Researcher: The surface this binder covers is a patch of loops, strand and helix on an SCP domain-containing protein from Hydrogenophaga.

Target sequence: MVLPAGAEVRPEPGRTGSEPAAQDRCDLPAFRTTLLQAVNRARAASRVCGSQPMAAAPPLQWERRLFAAAQGHSADMARLDYMSHTGRDGRSVPQRVLAQGYPWSVVGENLAAGPQSVDEVVEGWLASPGHCVNLMKRDFAEVAVACVQRDGTTWGRYWTMVLGRE

Starting binder, 87 residues: MSKEEKLKELKEMLREILTLLVFAYDDDIHDELFKEVIKQYKKIIDNGFDEKLLKNFVKAVRKFMKKHGGNGRIEAKIEELEEKFLK

How do they meet?

Modeller: Every structure and outcome here is predicted from modelled complexes, not measured. The binder's first helix lies across target M83, A112, P115, G124, W125 and W155. The following loop reaches M83 and H131, and the second helix rests against T154 and W155. Each design is compared with the template, the best so far.

Researcher: Suppose R to M at position 15 is introduced into the binder. What happens to binding?

Modeller: It is predicted to weaken. R15, in the first helix, forms a salt bridge with target E120, hydrogen-bonds to the G114 backbone and touches Q116. Methionine can make neither polar link, which may be why the variant has no reliable placement.

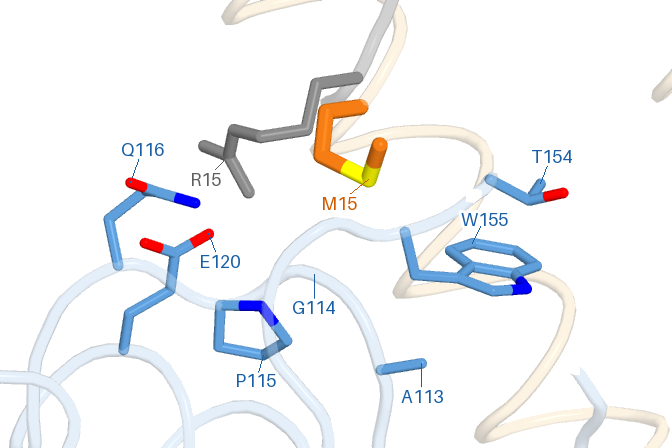
R to M at position 15 near target G114, Q116 and E120, with the old side chain gray, the new one orange and target residues blue. Dashes in these pictures mark polar contacts in a single prediction; only those that persist from model to model count as bonds in the text.

Researcher: Rate H to D at position 30 as positive, negative or null for affinity.

Modeller: Strongly positive, by prediction. In the binder's loop, H30 only grazes target M83, whereas D30 hydrogen-bonds to S84. Binder D26 gains a hydrogen bond to H85, T19 gains one to the A113 backbone, and V22 meets A112, although R15 loses its original contacts. The short carboxylate seems to anchor the loop and reseat the binder. This becomes the template.

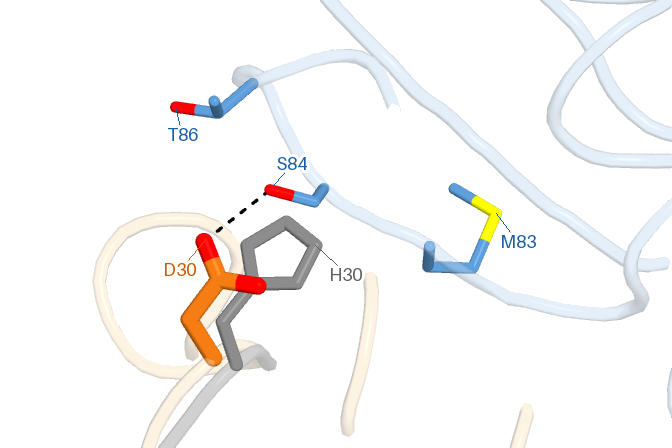
H to D at position 30 near target M83 and S84, with the old binder laid onto the new pose.

Researcher: What's the verdict on L to Y at position 18 with D to S at position 26?

Modeller: Unfavourable, with much weaker predicted binding. L18, in the first helix, lies against target W155, and D26 hydrogen-bonds to target H85 and H131. The variant has no dependable pose. Tyrosine may crowd the tryptophan, and serine may fall short of the histidines, but the effects can't be separated.

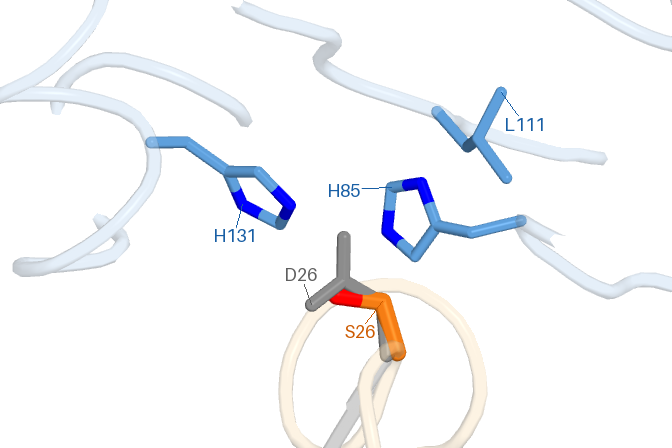
D to S at position 26 near target H85 and H131, with the variant laid onto the earlier design's pose.

Researcher: Does L to F at position 18 favour binding or disfavour it?

Modeller: It strongly disfavours it in the model. F18 still contacts target W155, and binder R15 regains its links to G114 and E120, but V22 comes away from target M83. The ring may shift the helix, though the contacts hardly explain so large a drop.

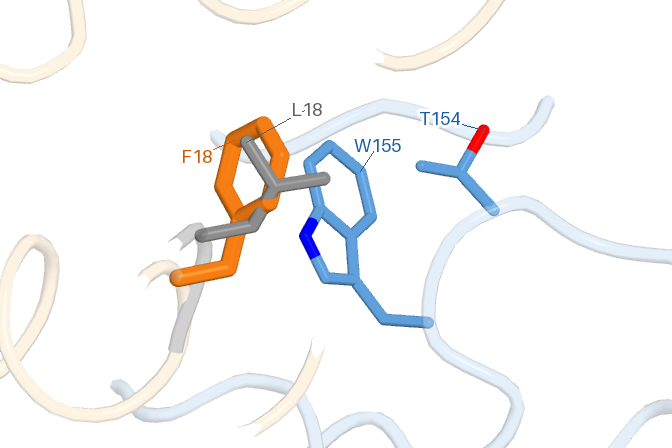
L to F at position 18 beside target T154 and W155.

Researcher: Up, down or flat: how does F to E at position 34 affect binding?

Modeller: Sharply down, as computed. F34, in the second helix, rests on target W155, while glutamate finds no lasting partner. Binder I29 also leaves M83 and S84, and D26 loses its bond to H85. Putting a charge in this hydrophobic cluster probably unsettles the neighbouring loop.

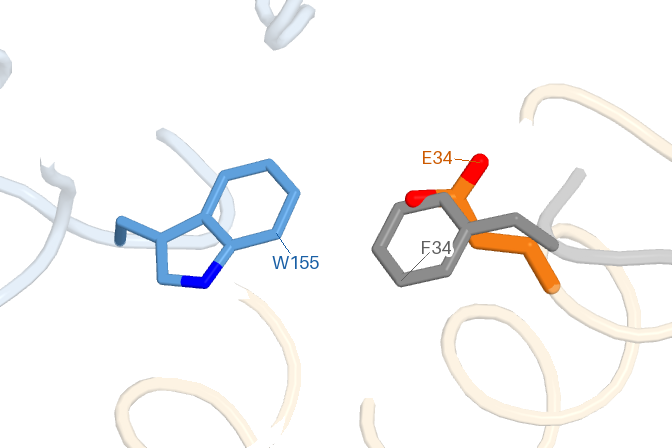
F to E at position 34 beside target W155.

Researcher: Is the design with L to W at position 18 predicted to be the better binder?

Modeller: No, predicted far worse. Leucine's contact with target W155 gives way to a complex that can't be placed with confidence. Together with the phenylalanine result, this suggests there is little room for an aromatic ring.

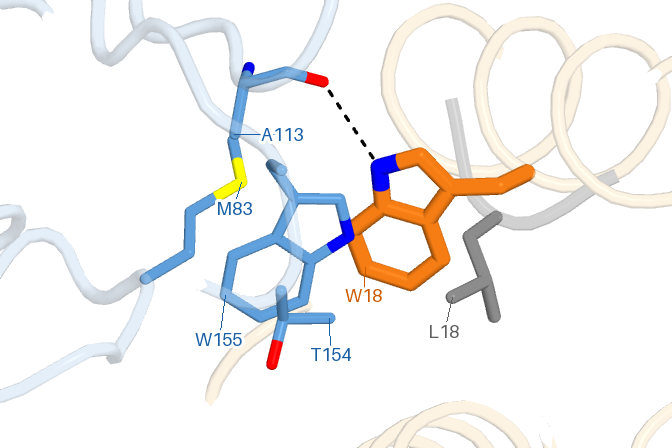
L to W at position 18 near target M83, A113 and W155.

Researcher: Suppose we introduce T to S at position 19 and I to L at position 29. What happens?

Modeller: Predicted binding improves greatly. In the first helix, S19 keeps threonine's hydrogen bond to the target's A113 backbone but drops the contact with P115. In the loop, L29 touches M83, where isoleucine touched both M83 and S84. Fewer contacts don't explain a gain, and this design can't apportion the credit. Both replacements enter the template.

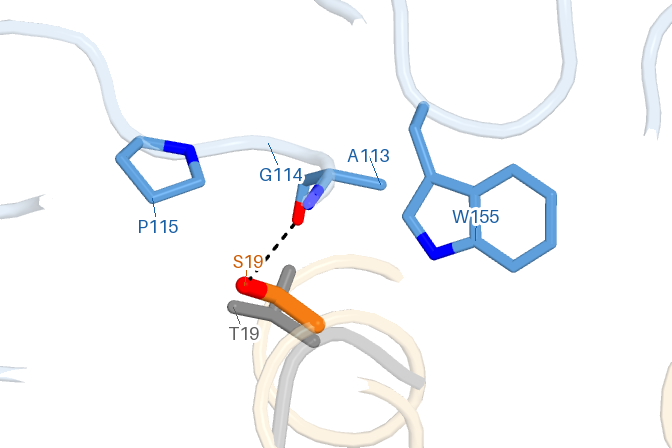
T to S at position 19 near target A113 and P115.

Researcher: Rate E to K at position 79 for affinity.

Modeller: Null, most likely, in the prediction. Neither residue, in the binder's fourth helix, holds a target contact, so the charge reversal presumably matters little. Binder R15 picks up a hydrogen bond to the target's T153 backbone without evident benefit. The template keeps E79.

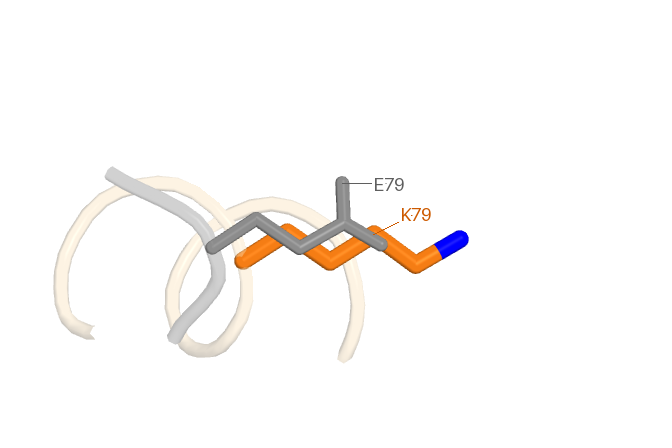
E to K at position 79, with no target residue close enough to draw.

Researcher: What's the verdict on F to L at position 64?

Modeller: Favourable: modelled binding improves. This third-helix position makes no steady target contact with either side chain. Yet binder D26 now nestles against H85, L29 against S84 and I38 against T154, while R15 leaves W155. The smaller residue may adjust how the binder's helices fit together. L64 joins the template.

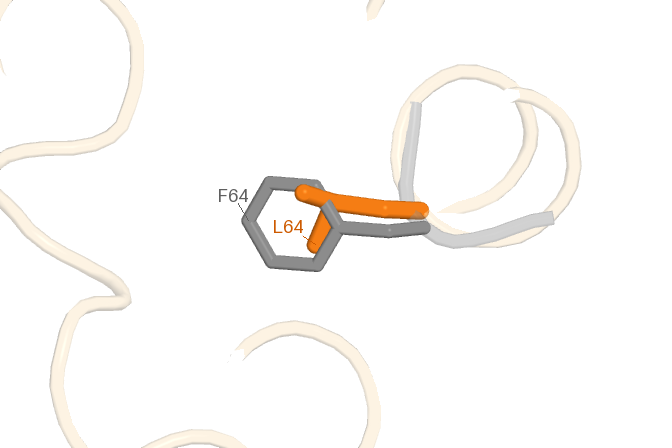
F to L at position 64, with no target residue close enough to draw.

Researcher: Does F to S at position 23 with K to R at position 42 favour binding or disfavour it?

Modeller: The prediction heavily disfavours it. F23, in the first helix, covers target A112, P115, G124 and W125. Serine retains only the backbone hydrogen bond to S128. In the second helix, R42 preserves lysine's salt bridge with target D81 and adds a hydrogen bond to T154. The uncovered hydrophobic patch is the likelier cause, though neither replacement appears alone.

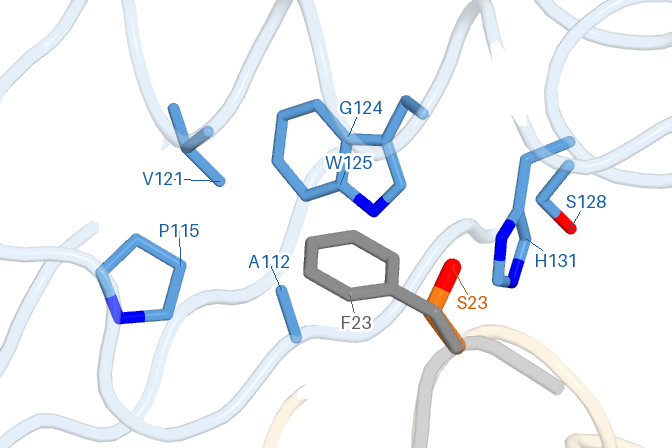
F to S at position 23 near target A112, P115, G124 and W125.

Researcher: Up, down or flat for L to I at position 29?

Modeller: Well down, by prediction. Isoleucine keeps target M83 but loses S84. Binder D30 also loses its hydrogen bond to S84, and D26 no longer presses against H85. Branching nearer the backbone may distort the loop in this template. The reversal suggests that leucine contributed to the earlier paired gain.

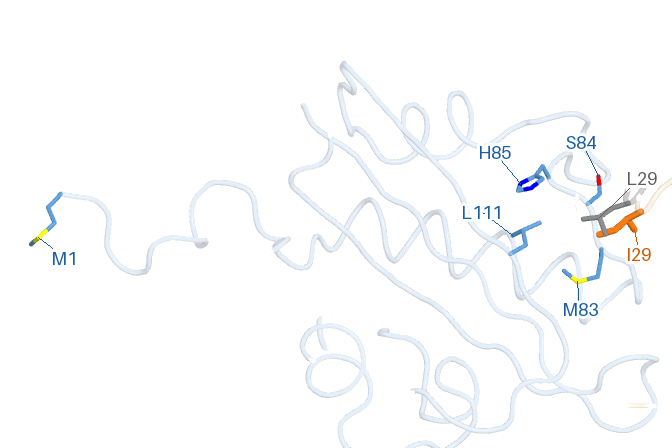
L to I at position 29 near target M83, S84 and H85.

Researcher: Is S to D at position 19 predicted to give the better binder?

Modeller: No, predicted much worse. Serine hydrogen-bonds to the target's A113 backbone, while the aspartate design finds no convincing pose. Aspartate can't donate that kind of bond, and its charge may be repelled by nearby target E120.

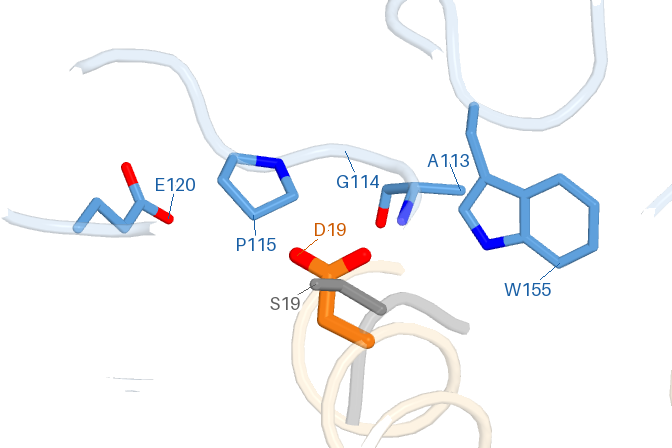
S to D at position 19 near target A113 and E120.

Researcher: Suppose F to Q at position 23 comes with Y to H at position 41. What happens?

Modeller: Binding is expected to weaken greatly. Q23 keeps target G124 and the backbone bond to S128, but loses A112, P115 and W125. In the second helix, H41 only brushes target T154, which tyrosine lay against. Binder I38 also leaves T154, and K42 loses its salt bridge with D81. Either replacement could be responsible.

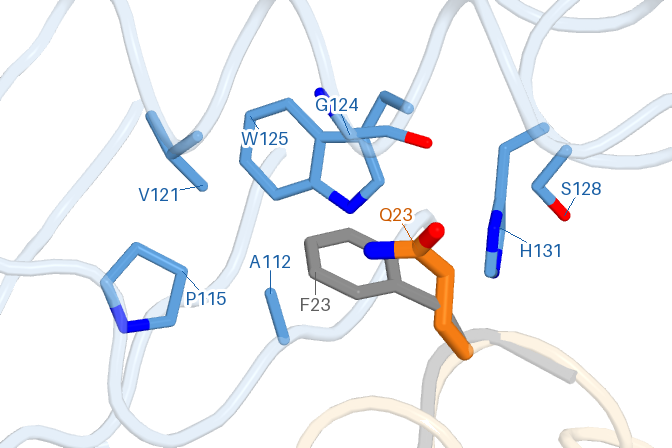
F to Q at position 23 near target A112, P115, G124 and W125.

Researcher: Rate S to K at position 19 for affinity.

Modeller: Null, as modelled. Lysine gives up the bond to target A113, but runs along G114 and P115 to form a salt bridge with E120. The trade appears even, and the contrast with aspartate suggests that charge matters here more than length. S19 stays.

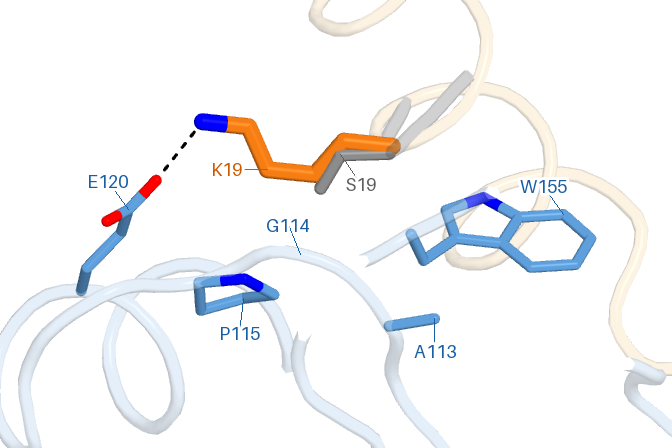
S to K at position 19 near target G114, P115 and E120.

Researcher: What's the verdict on L to M at position 21?

Modeller: Neutral, with predicted binding about unchanged. Although it sits in the first helix, neither hydrophobic residue engages the target consistently. A new hydrogen bond from binder R15 to the target's T154 backbone brings no clear advantage, and L21 remains.

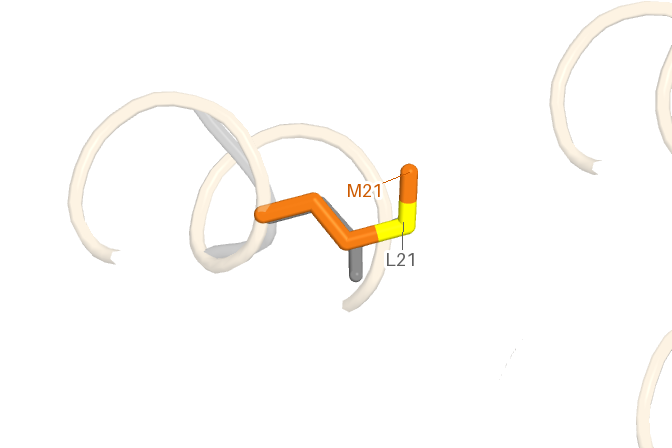
L to M at position 21, with no target residue close enough to draw.

Researcher: Does R to K at position 15 favour binding or disfavour it?

Modeller: Neither, the model suggests. In this template R15 merely skims target T154 and W155, and lysine skims T153 and T154. Unlike in the starting design, there is no salt bridge to lose, and this replacement also keeps the charge. The template retains R15.

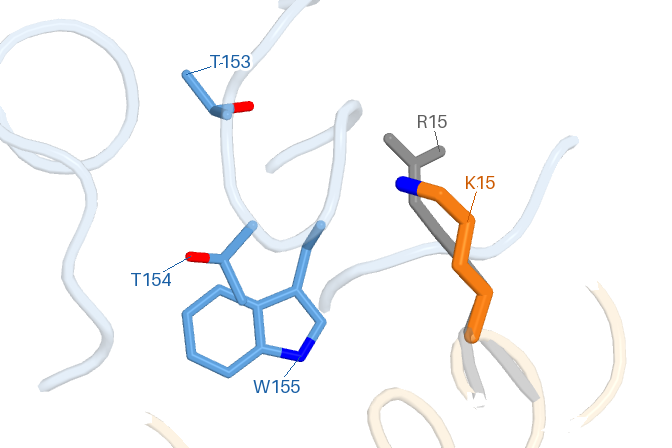
R to K at position 15 near target T153, T154 and W155.

Researcher: Up, down or flat for S to T at position 19 with D to H at position 30?

Modeller: Steeply down, as predicted. T19 keeps the bond to target A113 and adds contact with P115, and H30, like aspartate, hydrogen-bonds to S84. The contacts therefore don't explain the loss. It agrees with the earlier preference for D30, but threonine may share the blame.

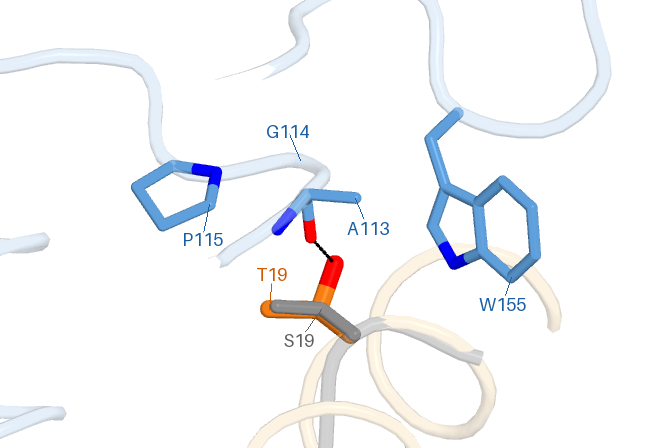
S to T at position 19 near target A113 and P115.

Researcher: Is the design with L to V at position 18 and K to F at position 42 predicted to be the better binder?

Modeller: No, predicted far worse. L18 lies against target W155 and bonds to it through the backbone, while K42 pairs with target D81. The variant has no trustworthy pose. Valine may be too short, and phenylalanine can't form a salt bridge, but their shares are unknown.

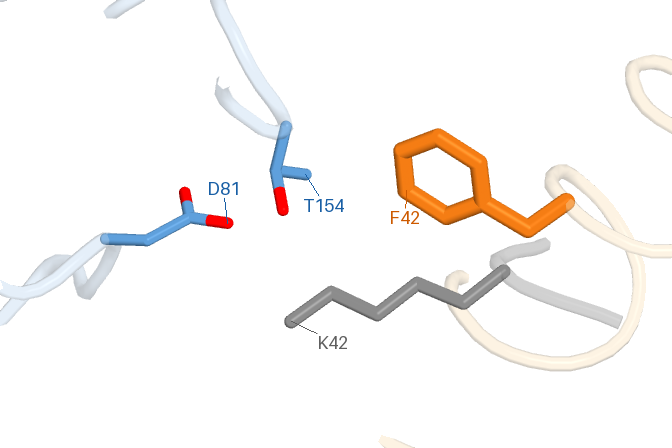
K to F at position 42 near target D81 and T154.

Researcher: Which design is best overall?

Modeller: The one with T to S at position 19, I to L at 29, H to D at 30 and F to L at 64. It has a confidently modelled interface and is predicted to bind far better than the start.

Final binder: MSKEEKLKELKEMLREILSLLVFAYDDDLDDELFKEVIKQYKKIIDNGFDEKLLKNFVKAVRKLMKKHGGNGRIEAKIEELEEKFLK

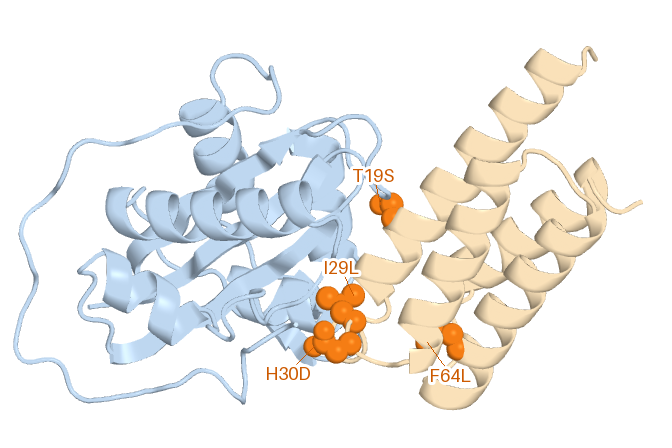
The whole final complex, with the target pale blue, the binder pale orange and side chains that differ from the start as orange spheres.

Researcher: What does this target want from a binder?

Modeller: The predictions favour hydrophobic cover for target W155 from binder L18, V22, F34 and I38, with F23 over the patch around P115 and W125. In the binder's loop, they favour leucine at 29 against M83 and S84, and aspartates at 30 and 26 facing S84 and the target's histidines. Position 19 suits serine bonding to A113 or lysine reaching E120. Binder Y41 and K42 meet T154 and D81, though the evidence for them, as for F23 and D26, comes only from paired replacements. Away from the interface, leucine is preferred to phenylalanine at 64.

They argue against aromatic rings at 18, acidic residues at 19 or 34, isoleucine at 29, histidine at 30 and, less certainly, polar residues at 23.